Q: The target is small ubiquitin-related modifier 1 (SUMO1): MSDQEAKPSTEDLGDKKEGEYIKLKVIGQDSSEIHFKVKMTTHLKKLKESYCQRQGVPMNSLRFLFEGQRIADNHTPKELGMEEEDVIEVYQEQTGGHSTV

The starting binder is a nanobody: QLQLQESGPGLVKPSETLSLTCTVSGGSISGSTYYWGWIRQPPGKGLEWIGDIEDSELILYNPSLENRVTISVDTSKNQFSLKLSSVTAADTAVYYCARLRGRGINHFEIDVRGQGTLVTVSS

Structure prediction before any mutation:
């Protein structure tokens, strides 16, 4: 047993602020915004998957850009230098003339 | 089998913070591909999704509530929580915690839900 009465809280006093979240605004072609809170170390594949799932579209149908740069699945907000309130823009992948709904 | 139970005060004063905790038993919050979240039903209205968290890494909030809502998880206690600040009478509702599966825009599927707890915002 730990001698500390209040333990279960892993950083009961804020000394270890692991997993800080930032808010990212994901803006679609219809000007809709979905706001995600993600940890700085989260692979952005999770954000891309969640967005596509909620939009009802396949993962490969959209591309996600930050400051004009395509976001890869293994990128993290930390690696890309993202900050609170940063914007991710979403575009249709070019499908070469396929009609889609 | 998986069970979810809400706990927290049933009465909150306007402008204060509504705080609820969901205790999960019969399963683990961590290591799953499910969304763990909160929904509510105002009197005489349908279900409204508040927000959810996936794997303690990704949080999504209803845009109409996002400036006031915080969802967090404590994996060591197998609990997740809702805080909704600056409440008004419009926030009076039955609040449910739930394990969700989402497909499609403006769509959520409730996989498992708690029994619900009424929270009244009143002076």
């Amino acid at each position: 047993m730990s001698d500390q009465e209040a333990k279960p809280s892993t950083e009961d006093l804020g000394d270890k602020k692991e997993g800080e979240y930032i808010k990212l605004k994901v803006i679609g072609q219809d000007s809709s915004e979905i706001h995600f809170k993600v940890k700085m170390t989260t692979h952005l594949k999770k954000l891309k998957e969640s967005y596509c799932q909620r939009q009802g579209v396949p993962m490969n149908s959209l591309r996600f850009l930050f400051e004009g740069q395509r976001i890869a699945d293994n990128h993290t907000p930390k690696e890309l230098g993202m900050e609170e309130e940063d914007v991710i823009e979403v575009y249709q992948e070019q499908t070469g003339g396929h009609s889609t709904v | 089998q998986l069970q979810l139970q809400e706990s927290g005060p049933g009465l909150v004063k306007p402008s204060e913070t509504l705080s609820l905790t969901c205790t999960v038993s019969g399963g683990s919050i961590s290591g799953s591909t499910y969304y763990w979240g909160w929904i509510r039903q105002p009197p005489g209205k349908g279900l409204e999704w508040i927000g959810d968290i996936e794997d303690s890494e990704l949080i999504l909030y209803n845009p109409s509530l996002e400036n006031r809502v915080t969802i967090s998880v404590d994996t060591s206690k197998n609990q997740f929580s809702l805080k909704l600040s600056s409440v008004t009478a419009a926030d009076t509702a039955v609040y449910y915690c739930a394990r969700l599966r989402g497909r499609g825009i403006n769509h959520f599927e409730i996989d498992v839900r708690g029994q619900g707890t009424l929270v009244t915002v009143s002076s």

How does it sit on the target?

A: The structures, and every verdict on binding, are computed rather than measured. Numbering runs sequentially along each chain, not by an antibody scheme.

The binder's CDR2 lies along a target strand, with E57 and I59 pairing backbone to backbone with target K39 and K37. Binder L58 nestles among target F36, V38, K46 and L47, while binder L60 rests against target F36 and R54. On the target's helix, R54 and K46 form salt bridges with binder D52 and D55. CDR1, CDR3 and framework E66 also reach the target.

Q: Which binds more tightly, the I59Y/L60M mutant or the starting design?

A: The starting design, by a wide predicted margin. Binder I59 lies against target Y21, and L60 against target F36 and R54. The mutant has no reliable modelled placement. Longer side chains may not fit beside the paired strands, but neither mutation can be singled out.

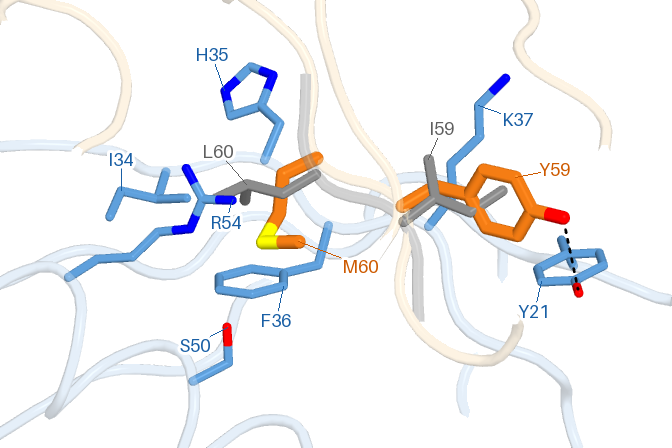
Binder I59Y/L60M near target Y21, F36, K37 and R54, with old side chains gray, new ones orange and target residues blue. Each close-up shows one of several predicted models, with close polar atoms joined by dashes; the text goes by what most predictions agree on, which may be fewer bonds.

Q: Does Y35E/E54Q/E57Y leave binding intact?

A: No, predicted binding is badly impaired. In the parent, meaning the best design so far, CDR1's Y35 hydrogen-bonds to target Q53, E54 grazes target K46, and E57 engages target K39, T42 and K46. The mutant cannot be placed with confidence, perhaps because this polar network is disrupted.

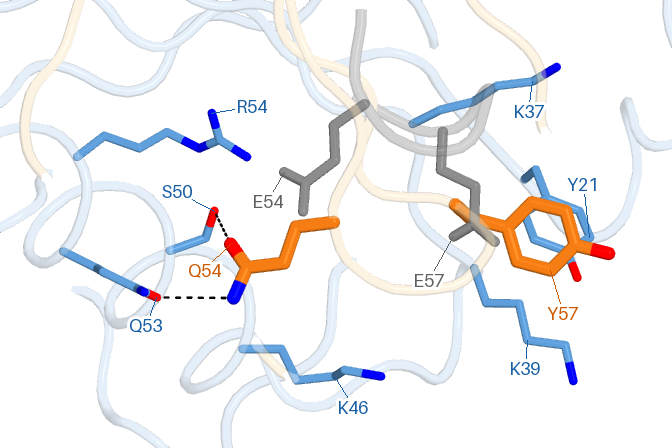
Binder E57Y and E54Q with target K39, K46, S50 and Q53.

Q: If S56G/L60V/I105R were the only difference from the parent, would binding stay the same?

A: No, it is predicted to increase, and this mutant becomes the parent. Binder V60 keeps target F36 and R54 and adds I34, suggesting that a short, branched side chain suits this hydrophobic patch. Binder G56 retains the backbone hydrogen bond to target Y21 but not K39, and R105 gives up isoleucine's contact with target R54. The credit belongs to the set.

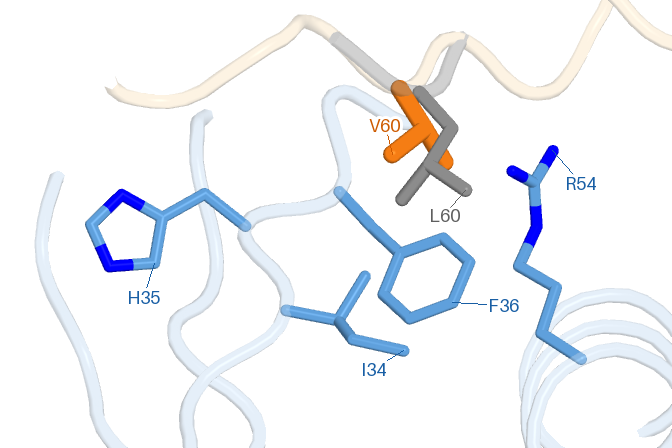
Binder L60V with target I34, F36 and R54.

Q: In which direction does N106G push binding?

A: Nowhere much in the predictions, so the parent stays. N106 in CDR3 has no lasting target contact, and glycine only brushes target R54, Q55 and G56, so there seems little to lose or gain.

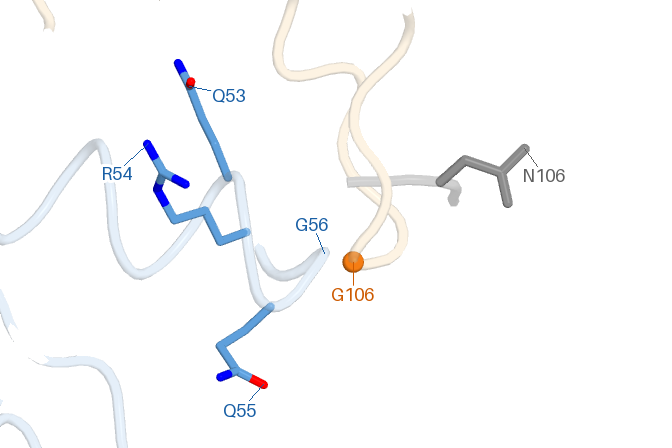
Binder N106G near target R54, Q55 and G56, with the old binder laid onto the new pose.

Q: Does R101N/G102W enhance binding?

A: Yes, predicted binding improves, and both mutations carry forward. In CDR3, G102 only skims target Q53, whereas tryptophan lies against Q53 and R54 and makes a backbone hydrogen bond to Q53. Its broad ring plausibly covers these long side chains. Binder position 101 has no stable contact either way, though it could contribute indirectly.

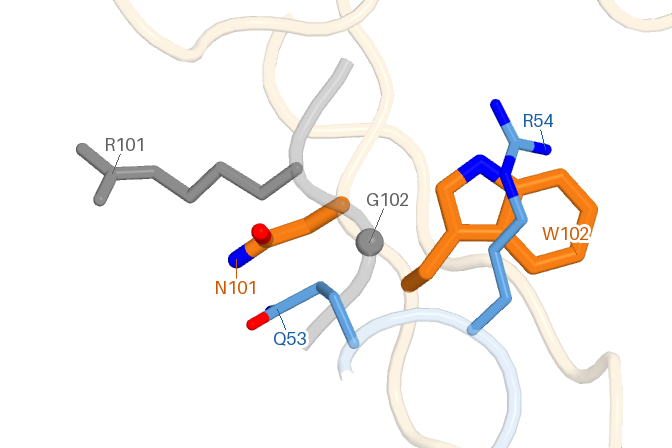
Binder G102W and R101N with target Q53 and R54.

Q: How does D52E/G56V/Y61Q bind compared with the parent?

A: Far more weakly, as modelled. Binder E52 keeps the salt bridge to target R54, and Q61 hydrogen-bonds to target K37, but V56 loses the backbone bond to target Y21. Despite gains elsewhere, binder Y35 and V60 part from target R54 and I34, respectively. The longer acid or the loss of flexible glycine may shift CDR2.

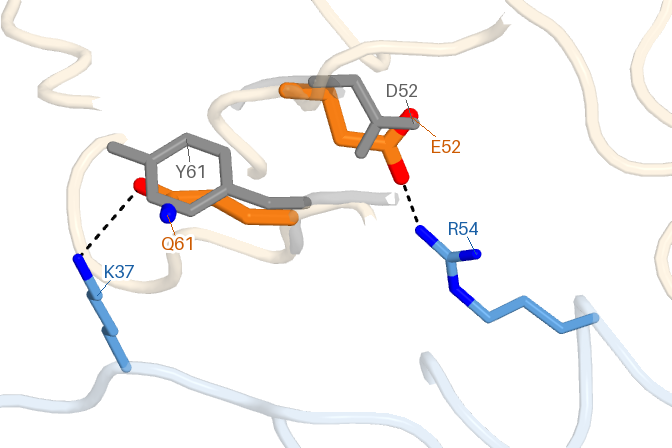
Binder Y61Q and D52E with target K37 and R54.

Q: Between D52N/Y61W/R105F and the parent, which holds the target more tightly?

A: The parent is predicted to, by far. Binder W61 spreads over target K23, H35, F36 and K37, and F105 adds a backbone bond to target Q55. However, neutral N52 loses the salt bridge to target R54, and binder G56 and V60 let go of target Y21 and I34. Extra aromatic surface apparently cannot repay these losses.

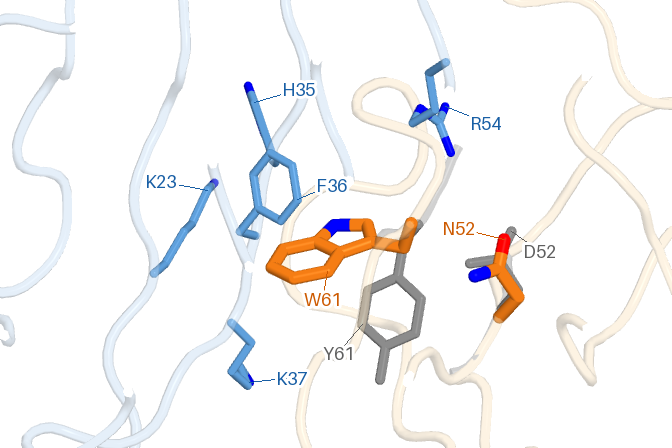
Binder Y61W and D52N with target K23, H35, K37 and R54.

Q: Does binding survive V60T/R105I unharmed?

A: No, it is expected to weaken. Binder T60 gains a hydrogen bond to target R54 but loses I34, and I105 trades a backbone bond with target R54 for contact with Q55. Threonine is shaped like valine, so its polarity may suit the patch poorly, although the CDR3 change could also be responsible.

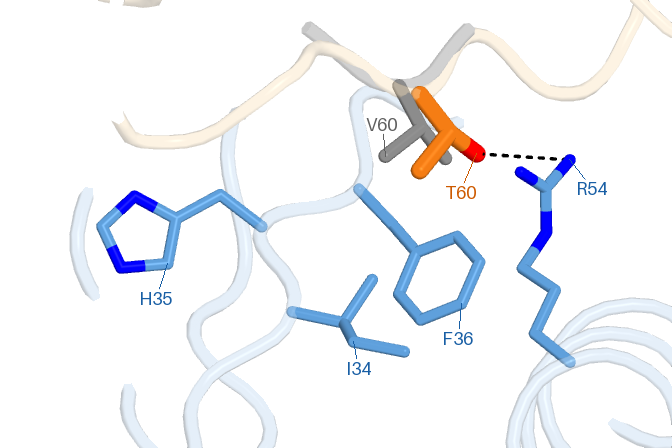
Binder V60T with target I34, F36 and R54.

Q: With Y35W/I59T as the only change, would binding hold steady?

A: No, computed binding falls steeply. Binder W35 keeps target Q53 but loses R54. Binder T59 preserves the backbone pairing with target K37, yet no longer packs against it or Y21. The salt bridge from binder E66 to target K23 also goes as new contacts form nearby, suggesting a shifted fit.

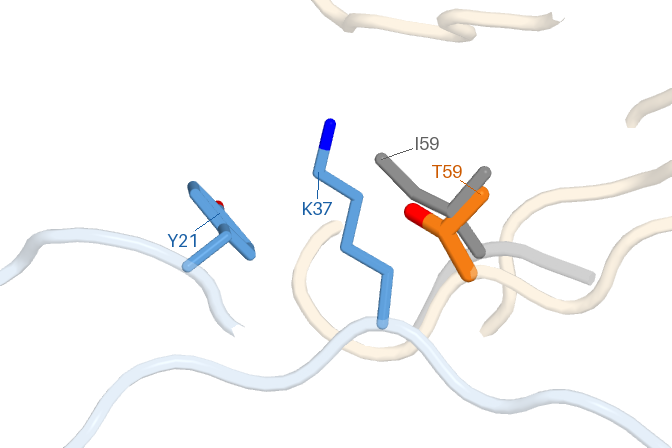
Binder I59T with target Y21 and K37.

Q: Which way does I59V/G104P move binding?

A: Sharply downward, by prediction. Binder V59, just one carbon smaller, loses the packing against target Y21 and K37. Binder P104 meets target G56, but neighbouring R105 loses its backbone bond to target R54. Both reduced packing and a stiffer CDR3 could contribute.

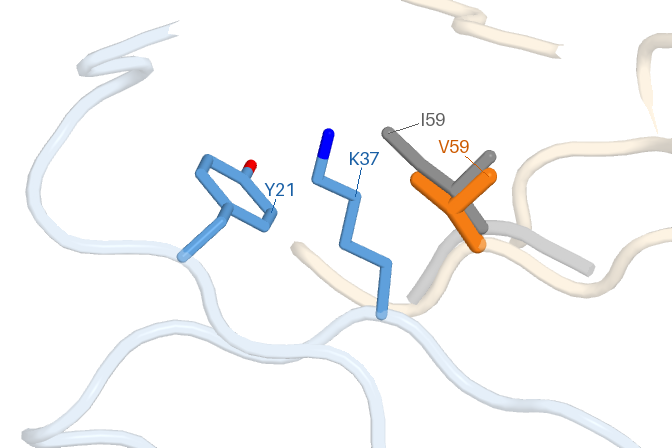
Binder I59V with target Y21 and K37.

Q: Does E54N/Y61E strengthen binding?

A: No, predicted binding is about the same, and the parent is kept. Binder E54 has only a glancing contact with target S50 to lose. Binder E61 replaces ring packing with a salt bridge to target K37, and E57 gains one to target K46, but E66 releases target K23 and H35. These changes may cancel.

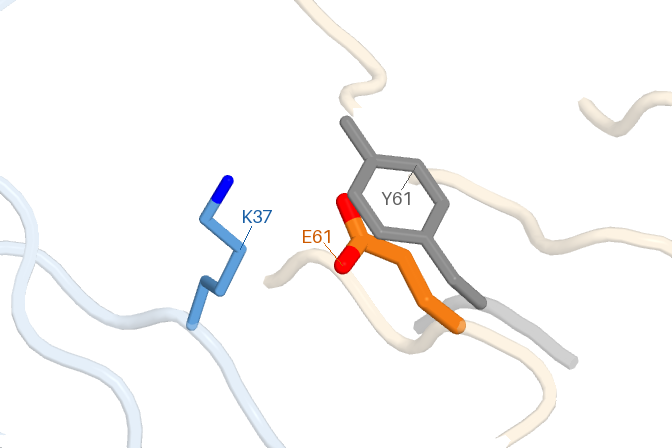
Binder Y61E with target K37.

Q: Describe how R103I binds relative to the parent.

A: Much as the parent does in the predictions, so it is not adopted. R103 in CDR3 has no persistent partner, and isoleucine scarcely reaches target Q53, which fits a position on the fringe of the interface.

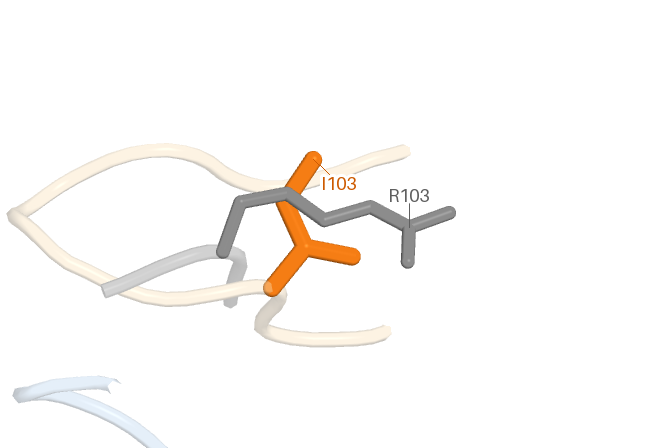
Binder R103I, with no target residue close enough to be drawn.

Q: Compare I59T alone with the parent. Which binds more tightly?

A: The parent is predicted to. The backbone bond to target K37 persists, but packing against Y21 and K37 disappears, so isoleucine's nonpolar bulk appears to matter in itself. The drop is smaller than for Y35W/I59T, implying that Y35W adds harm in that pair.

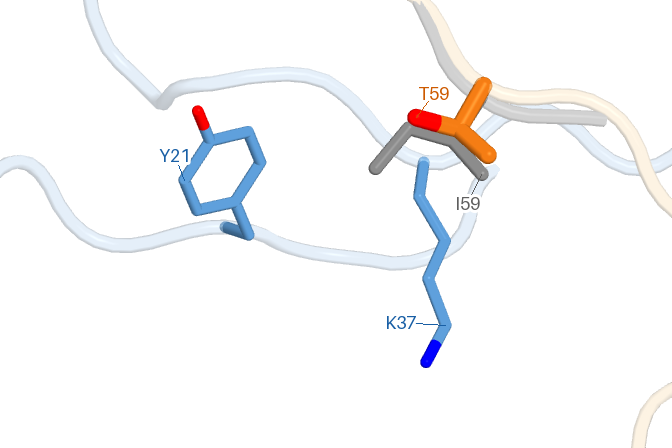
Binder I59T beside target Y21 and K37.

Q: Is binding left intact by Y35S/E54L/V60I?

A: No, modelled binding declines. Binder S35 loses tyrosine's packing against target Q53 and R54, and L54 only grazes target K46 and S50. Binder I60 keeps target F36 and R54 but loses I34 despite being larger. The missing ring or a poorer fit at 60 could explain it.

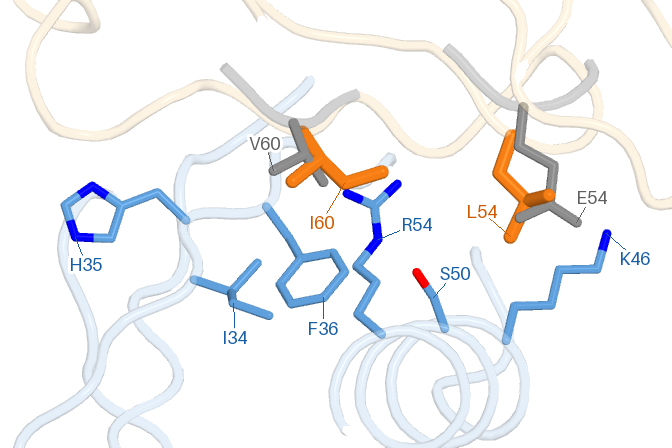
Binder V60I and E54L with target I34, F36, K46, S50 and R54.

Q: If L100I were the sole difference, would binding be unchanged?

A: No, it is predicted to rise, making this the new parent. Neither side chain at this CDR3 position holds a target contact, so there is no direct explanation. Elsewhere, binder E54 settles against target K46 and E57 regains its backbone bond with target K39, which hints at an indirect effect on how the binder sits.

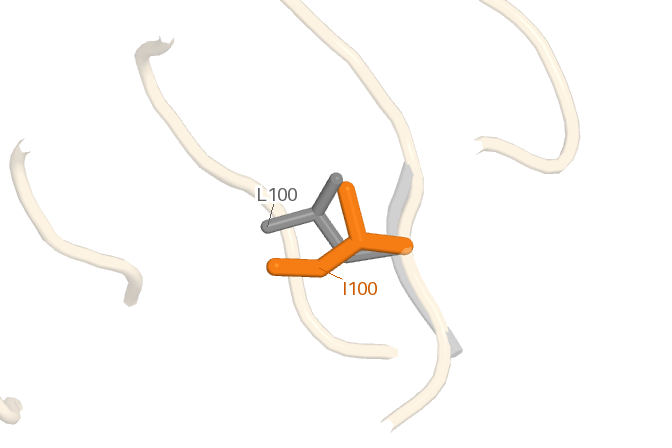
Binder L100I, with the old binder laid onto the new pose and no target residue near enough to draw.

Q: Where does V60Y/R105K send binding?

A: A long way down, as computed. Binder Y60 hydrogen-bonds to target S50 but leaves I34. Binder K105 keeps the backbone bond to target R54 but lacks the salt bridge that R105 makes with target D30 in this parent. The contacts gained with L100I vanish too, perhaps because the bulky ring displaces CDR2.

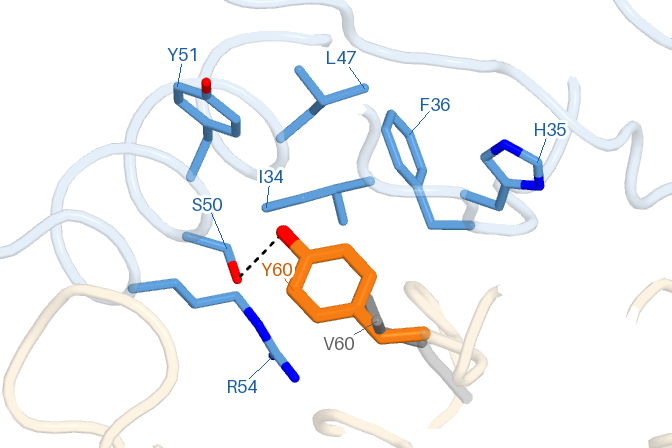
Binder V60Y with target I34, F36, S50 and R54.

Q: Is binding enhanced by L58T/Y61F/R103P?

A: No, the prediction is a large reduction. Binder L58 fills the space among target F36, V38, K46 and L47, whereas threonine reaches only F36. Binder F61 and CDR3 gain backbone bonds, while binder Y35, E54 and E57 lose interactions. An underfilled hydrophobic groove is a likely cause, though not an isolated one.

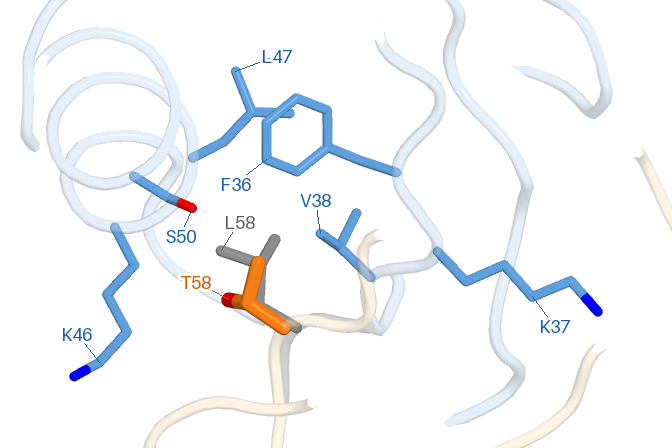
Binder L58T with target F36, V38, K46 and L47.

Q: How does the binding of E54Y/L58K/R105S compare with the parent's?

A: It is predicted to be far weaker, with no trustworthy pose from which to read new contacts. The mutations remove the binder's E54 and R105 salt bridges to target K46 and D30. They would also put a positive charge into leucine's greasy groove beside target K46, which is probably costly.

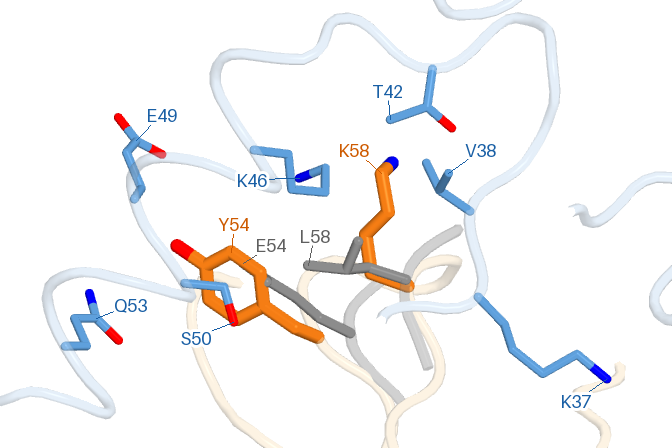
Binder L58K and E54Y near target V38, T42, K46 and S50, with the mutant laid onto the parent's pose.

Q: Which design is best overall?

A: The one carrying S56G/L60V/L100I/R101N/G102W/I105R. It has a confidently modelled interface and is predicted to bind far better than the start. Its sequence is: QLQLQESGPGLVKPSETLSLTCTVSGGSISGSTYYWGWIRQPPGKGLEWIGDIEDGELIVYNPSLENRVTISVDTSKNQFSLKLSSVTAADTAVYYCARINWRGRNHFEIDVRGQGTLVTVSS

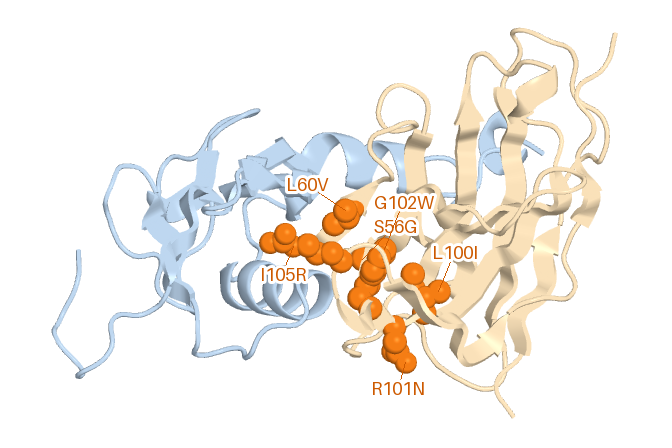
The whole final complex, with the target pale blue, the binder pale orange and side chains that differ from the start as orange spheres.

Q: What does this target want from a binder?

A: The predictions favor a CDR2 that pairs its backbone with target K37 and K39 and presents closely fitted nonpolar side chains. That means leucine at binder 58 between the target's strand and helix, isoleucine at 59 against target Y21, and valine at 60 against target I34, F36 and R54. Of these, only position 59 is tested alone.

Around that core, they favor acids facing the target's basic residues: binder D52 for target R54, and binder D55 and E54 for target K46, although E54 appears replaceable. Aromatic Y35 and W102 on the binder cover target R54, and binder R105 bonds to its backbone while reaching target D30. Isoleucine at binder 100 helps without any steady contact of its own, while binder 103 and 106 each tolerate a substitution.

The changes to avoid, judging mostly from combined mutations, are polar or charged residues at binder 58 to 60, a smaller side chain at 59, a bulkier one at 60, and replacement of Y35 or D52. New hydrogen bonds or aromatic contacts at the edge do not appear to rescue predicted binding once that core fit is lost.